Target, a RelE/ParE family plasmid stabilization system protein from Holdemanella: MNFEVEISYKANLDIRHIYEYYVMNNFDLNYVKHLINGIVSLIKSLEYLPERYPRFELLKKETNVRYAVYKKSKIIYEIMGDKVYILRVIHHSQNITTNFLLAENEIPYVVESD

Starting design, a 90-residue minibinder: NEDEKPESEDTLQRRLDAKLDAILNVYNRYEELAAQGATSEEIEEALAELIEEEIEKIREANPDEPEELVEAFRESLYKYLQSLLRRFNQ

Computed backbone of the complex, before any changes:
């Protein structure tokens, strides 16, 4: 069964923060493009067997949220019927610490330091 | 905000490609101007003009992209401009 993958507004901004990090740290732009394409490829792969990745059980709130890892990025998503919603894309090198446990999206995640 | 419409992975890829291309265009113009002996002020003026052109190209190519996302990217390009100027002035 193939799922329809949809990317949330916050996940879009998360991806922007990832490539901004690499661009602002003077990485080769072709490398940055390759890295971003790898993230998008993992996201696309969730059309197939999205249940293969573990549940994300950080908050007390009961959720059906899962995560997949690409290099140092976590793709946080939820399966709802025949759809996969990409909720966040977290890259630990960005040291994202704020708003993780708060009401804005109520999606639990943990910031891992580098 | 009313039900922000999630995007497909194909739309995500198209929008990301456009943005990464814009970043590359800004970088290439910076390198060109630096090689030509432009001043920091000339580089800043030229890249600011290019950034606005690239943003308009993104709006034209992706008319359904939320303005908030386009504005966030515009701010990112101006931050990138400042980082290039810092490198130039070292």
């Amino acid at each position: 069964m193939n799922f329809e993958v949809e990317i949330s507004y916050k996940a879009n901004l998360d991806i922007r923060h990832i490539y901004e990090y690499y661009v602002m740290n003077n990485f080769d732009l072709n490398y940055v493009k390759h890295l971003i394409n790898g993230i998008v490829s993992l996201i696309k792969s969730l059309e197939y067997l999205p249940e293969r990745y573990p549940r994300f059980e950080l908050l007390k709130k009961e959720t059906n949220v899962r995560y997949a890892v690409y290099k140092k990025s976590k793709i946080i998503y939820e399966i709802m019927g025949d759809k996969v919603y990409i909720l966040r894309v977290i890259h630990h090198s960005q040291n994202i610490t704020t708003n993780f446990l708060l009401a804005e999206n109520e999606i639990p995640y943990v910031v891992e330091s580098d | 905000n009313e039900d922000e419409k999630p995007e497909s992975e194909d739309t995500l890829q198209r929008r990301l490609d456009a943005k990464l291309d814009a970043i590359l265009n800004v970088y290439n113009r910076y390198e060109e101007l630096a090689a030509q002996g432009a001043t920091s002020e000339e580089i800043e003026e030229a890249l600011a003009e290019l950034i606005e052109e690239e943003i308009e190209k993104i709006r034209e190519a992706n008319p359904d992209e939320p303005e908030e996302l386009v504005e966030a990217f515009r701010e990112s390009l101006y931050k990138y401009l400042q980082s290039l100027l810092r490198r130039f002035n070292q």

The site was mostly helical, running from target Y9 to K44, with an adjoining strand at V5 to I7. The binder laid its N-terminal loop along that strand, its first helix across target I15, Y19, L29 and I36, and its third helix against target E20, V23 and M24. All structures and binding changes described here were computed, not measured.

The first mutant was Y27H+L69K. Binder Y27, in helix 1, had rested on target L29, and binder L69, in helix 3, on target Y9, N12 and L13. Predicted binding was greatly reduced, and the binder could not be placed reliably. Both mutations put more polar groups into packing positions, a plausible cause, though their effects could not be separated.

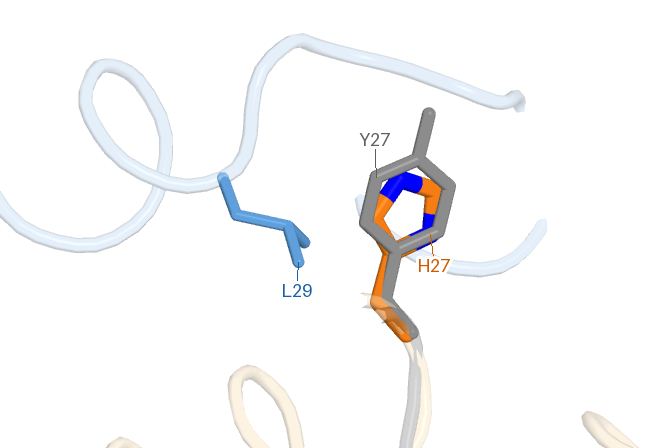
Y27H laid onto the earlier pose near target L29, with the old side chain gray, the new one orange and the target residue blue. The close-ups each come from a single predicted structure, whose polar contacts are dashed; only those that persist from model to model count as bonds in the text.

In E9V+K79R, binder E9 had lain against target K44 and close to target E47, while binder K79 only grazed target M24. Predicted binding was improved, and this became the running best. The valine, early in helix 1, packed on target V5 and K44, and the arginine brushed target E20 and M24. Relief of acid-to-acid repulsion and added nonpolar contact may explain the gain, but neither mutation was tried alone.

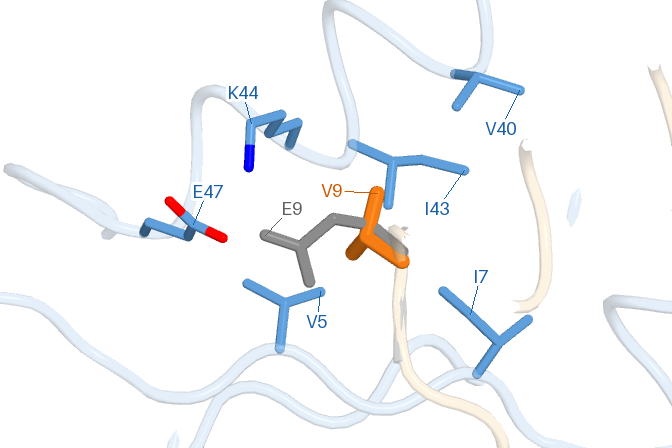
E9V among target V5, I7, V40, I43, K44 and E47.

L12D+S76Q replaced a helix 1 leucine seated on target I7 and I15 and a helix 3 serine hydrogen-bonded to target E20. The pair was predicted to be very harmful, and no trustworthy pose emerged. I suspect the cost of burying a carboxylate between two isoleucines, although the glutamine may have contributed.

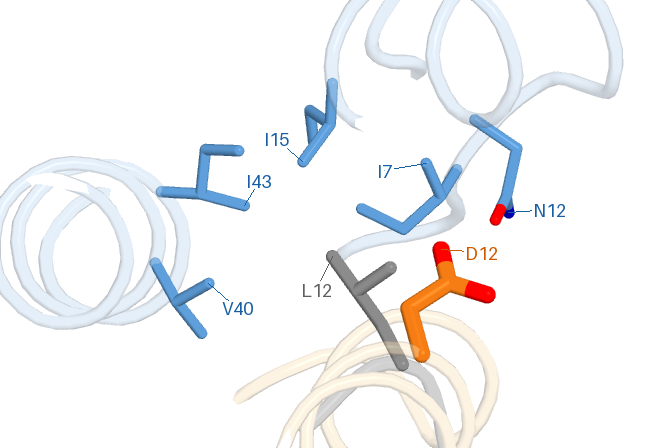
L12D laid onto the earlier pose, with target I7, N12, I15, V40 and I43.

L24D+S76R changed the same serine, along with a helix 1 leucine that touched target L29. Predicted binding was reduced. Both new residues formed salt bridges, the aspartate with target K33 and the arginine with target E20, but binder D21 lost its own bridge to that lysine. One ion pair thus seems merely to have replaced another, at the price of a hydrophobic contact.

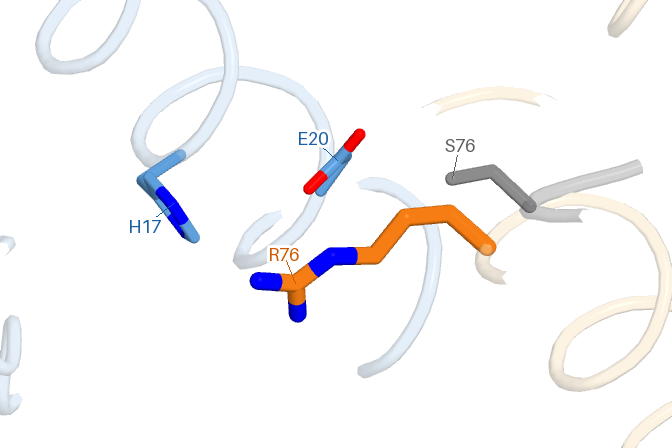
S76R beside target H17 and E20.

Y80E exchanged the helix 3 tyrosine that covered target V23 and M24. Predicted binding was sharply reduced. The glutamate hardly reached either residue, and binder R87 stopped packing on target N26, though binder P6 gained contact with target Y85. This nonpolar patch probably needs a broad, uncharged surface over it.

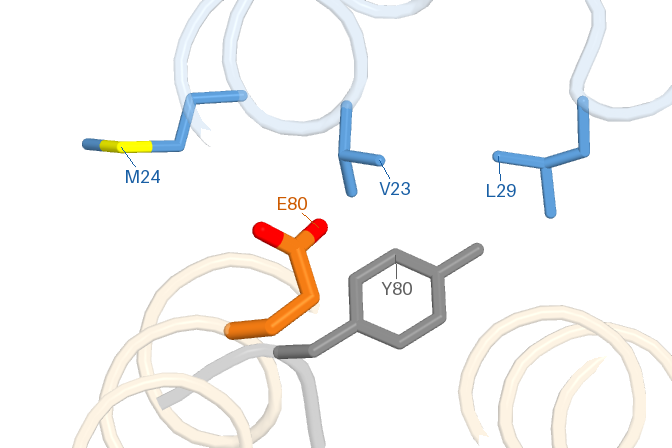
Y80E with target V23, M24 and L29.

Q13Y+S76N altered two polar contacts: binder Q13 had hydrogen-bonded to target N37 and leaned on target V40, and binder S76 had bonded to target E20. This mutant was predicted to be very harmful. The tyrosine packed on target V40 and K44 and hydrogen-bonded to target S41, while the asparagine kept the serine's partner. Apart from the lost bond to target N37, these contacts offer little explanation.

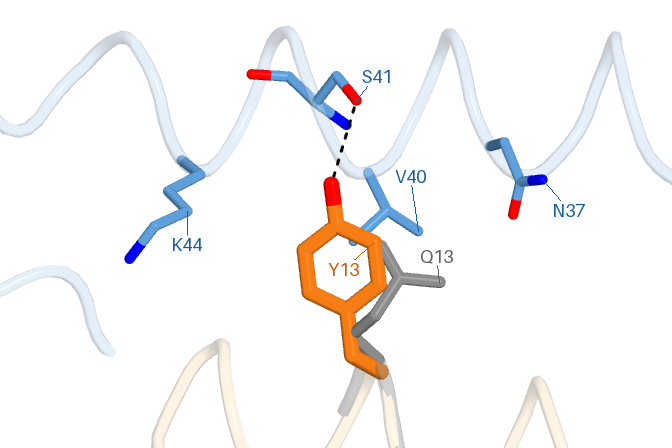
Q13Y with target N37, V40, S41 and K44.

L20E fell in the middle of helix 1, where the leucine sat among target Y19, K33 and I36. Predicted binding was reduced. The glutamate kept the first two contacts but lost target I36, and binder L16, D21 and L24 let go of target Y19, K33 and L29, respectively. A charge here apparently loosened the neighboring turns too.

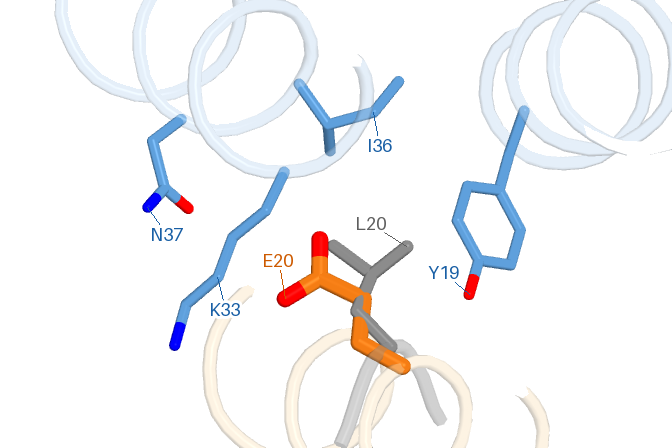
L20E among target Y19, K33, I36 and N37.

L20I+F73L changed that leucine again, together with a helix 3 phenylalanine that skimmed target Y19. Predicted binding was greatly reduced. The isoleucine held target K33 and I36, but neither new residue kept steady contact with target Y19. Packing around that ring may depend on shape as well as hydrophobicity, though either mutation could be responsible.

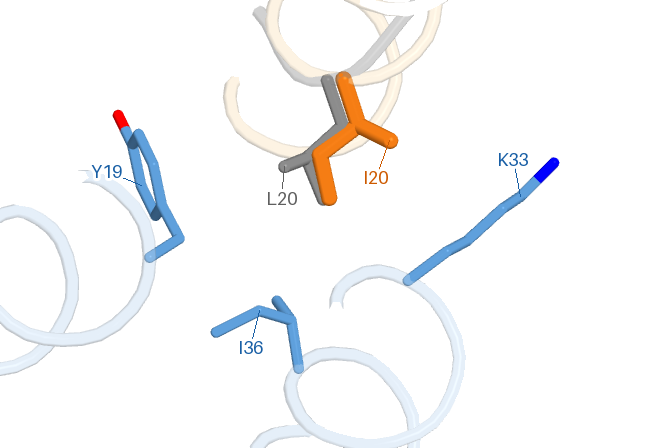
L20I with target Y19, K33 and I36.

S76F changed only the serine bonded to target E20. It was predicted to be helpful and joined E9V+K79R in the running best. The ring spread across target E20, V23 and M24. Binder S83 and P6 picked up target M24 and Y85, respectively, while binder L69 left target Y9. Covering more of the nonpolar patch was probably worth more than the hydrogen bond. The polar replacements at this position fit that reading, although each had come with a second mutation.

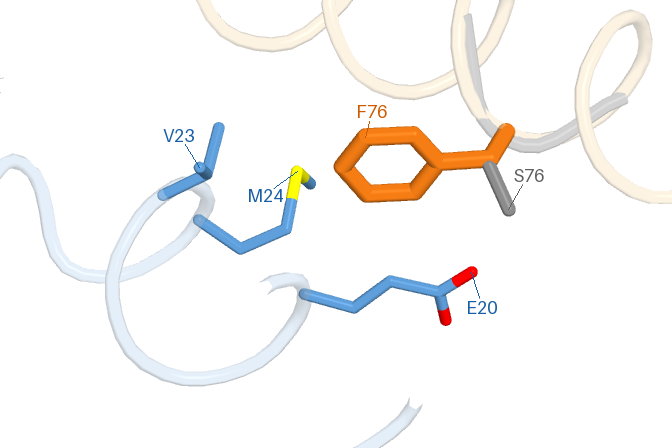
S76F with target E20, V23 and M24.

D3A removed an acid from the N-terminal loop, where it had grazed target Y9. Predicted binding was unchanged, and the mutation was not kept. Alanine made the same faint contact, suggesting that the charge contributed little.

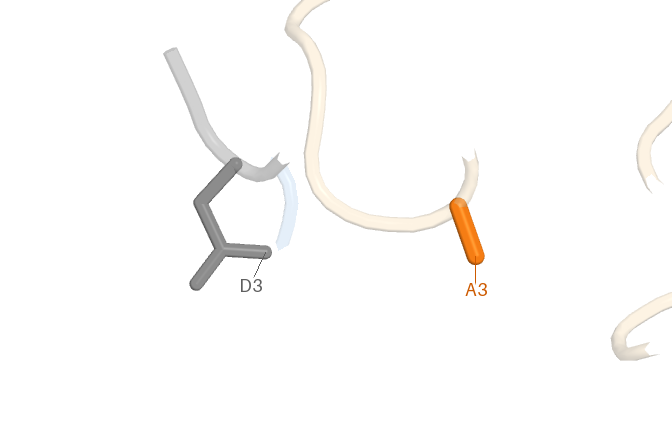
D3A with the old binder laid onto the new pose and no target residue near enough to draw.

K19Q replaced a helix 1 lysine at the fringe of target Y19. It was predicted to be harmless but no better, so the lysine stayed. The glutamine packed on that tyrosine and hydrogen-bonded to it, while binder D10 lost its salt bridge to target K44. The two changes may have cancelled.

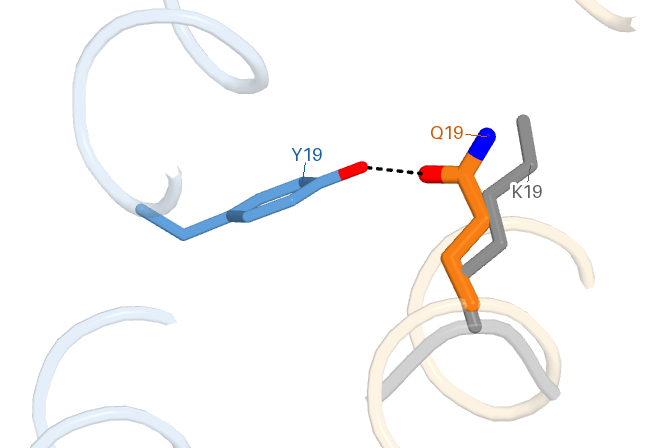
K19Q beside target Y19.

R87L took away an arginine, late in helix 3, that lay against target N26 and hydrogen-bonded to it. Predicted binding stayed about level, and the running best stood. The leucine scarcely reached the asparagine, so this edge contact appeared dispensable.

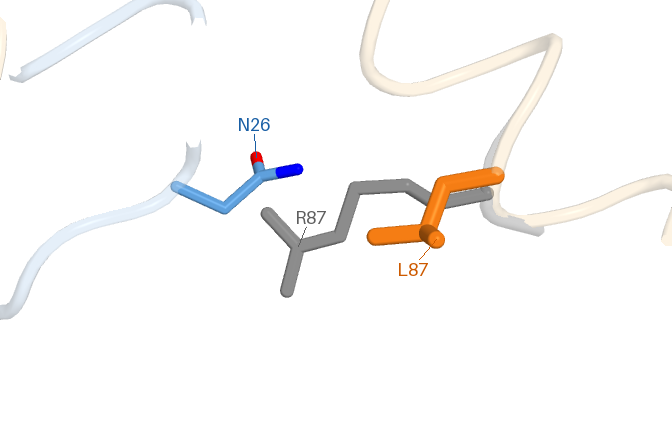
R87L beside target N26.

In P6T+D17E, the loop proline had rested on target E6 and Y85, and the aspartate had just reached target N37. Predicted binding was unchanged, and neither mutation was carried forward. The threonine hydrogen-bonded to target E6 and packed on target E6 and I7, while the glutamate found no steady partner. Binder Q13 lost its bond to target N37, perhaps offsetting any gain.

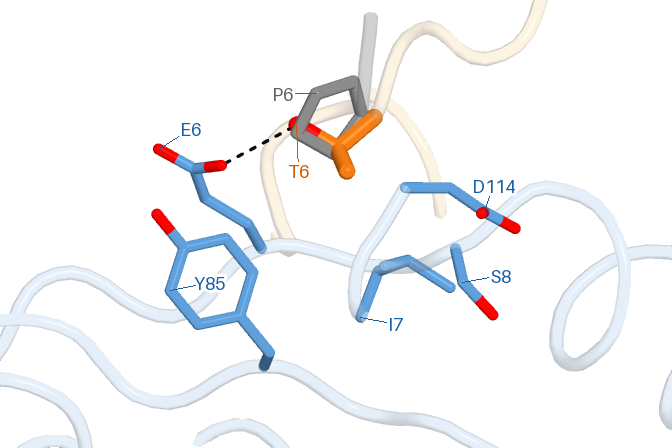
P6T with target E6, I7, S8, Y85 and D114.

D10E lengthened the acid paired with target K44. The prediction was neutral, and the aspartate remained. Glutamate preserved the bridge and binder V9 and L69 gained some packing, but the longer side chain approached target E47, where repulsion may have evened the balance.

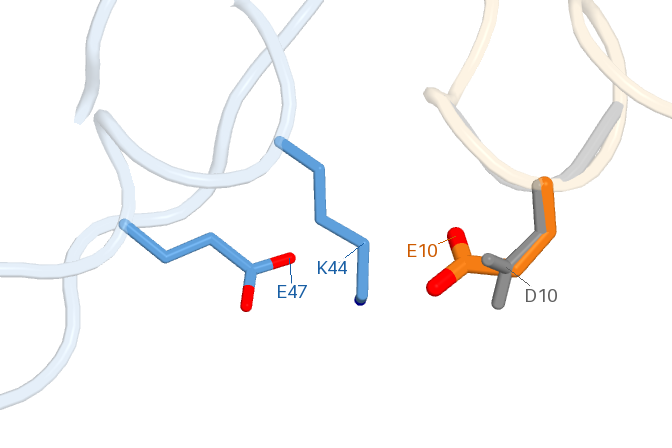
D10E with target K44 and E47.

E68N altered a helix 3 residue that had no stable target contact in the running best. Predicted binding was unchanged, and the mutant was set aside. The asparagine found no partner either, which probably explains the indifference.

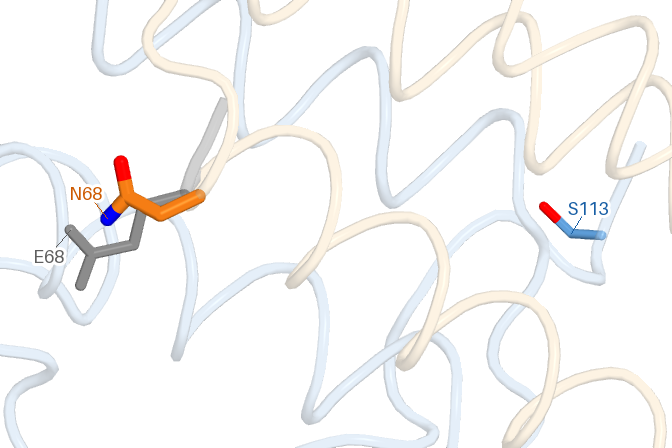
E68N with target S113.

N62V+R87Q combined a loop position lacking steady target contact with the arginine on target N26. The pair was predicted to be harmless, without displacing the running best. The valine stayed uninvolved and the glutamine kept the hydrogen bond. Binder R15 gained a bond to target N12, while binder D10 and S83 lost target K44 and M24, respectively. Again the arginine seemed replaceable.

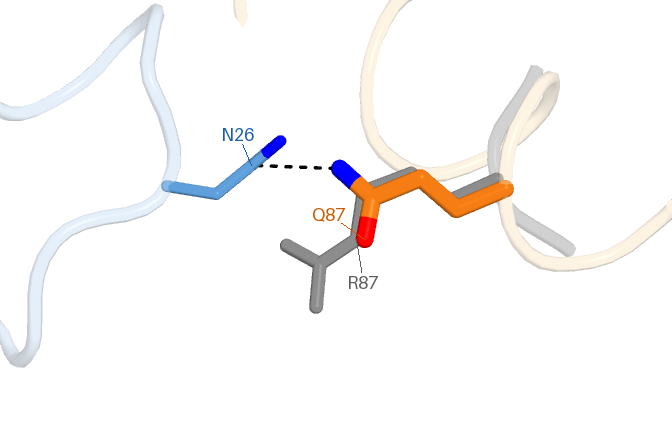
R87Q beside target N26.

A72L enlarged a helix 3 alanine that lightly touched target R16. Predicted binding hardly moved, and the alanine was retained. The leucine only skimmed target L13 and R16, presumably burying too little surface to matter.

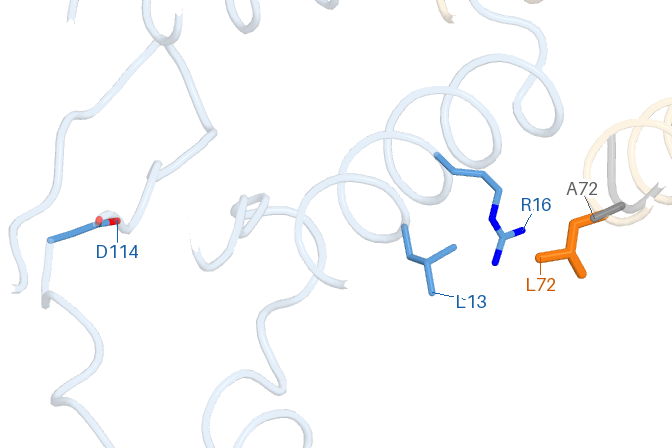
A72L with target L13, R16 and D114.

L24H returned to the leucine on target L29. It was predicted to be harmless, leaving the running best as it was. Histidine maintained the packing that aspartate had lost, so this position may need the contact more than it needs leucine itself.

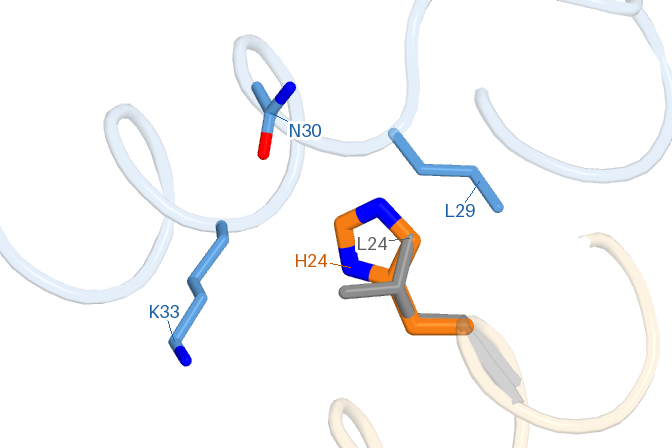
L24H with target L29, N30 and K33.

The best design overall was E9V+S76F+K79R, with predicted binding greatly improved over the start and a confidently modelled interface, in which binder R79 formed a salt bridge with target E20. Its sequence was: NEDEKPESVDTLQRRLDAKLDAILNVYNRYEELAAQGATSEEIEEALAELIEEEIEKIREANPDEPEELVEAFREFLYRYLQSLLRRFNQ

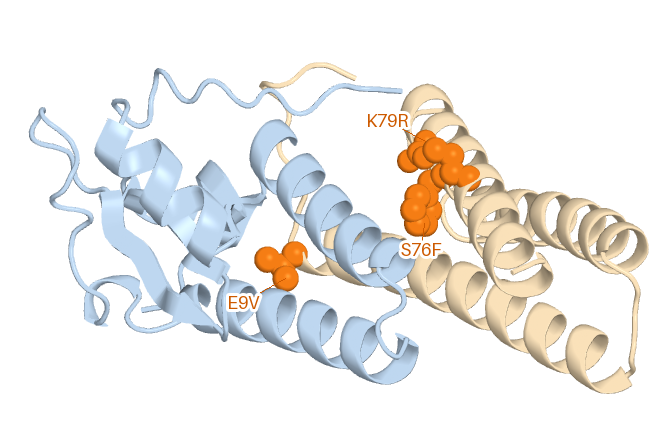
The whole final complex, with the target pale blue, the binder pale orange and side chains that differ from the start as orange spheres.

Against this target, the predictions favored well-fitted nonpolar side chains along two binder helices. On helix 1, that meant leucine at position 12 against target I7 and I15, leucine at 20 against target Y19 and I36, and probably valine rather than an acid at 9, near target E47. On helix 3, it meant aromatic rings at 76 and 80 over target V23 and M24. The evidence was cleanest at binder positions 20, 76 and 80, which were each changed alone; the case for binder V9, L12, Q13, Y27, L69, F73 and R79 rested on paired mutations. Binder positions 3, 6, 10, 17, 19, 62, 68, 72 and 87 tolerated what was tried, and 24 accepted histidine. The predictions argued against putting charges into the hydrophobic contacts, thinning the packing around target Y19, or giving up nonpolar contact for an extra hydrogen bond or salt bridge.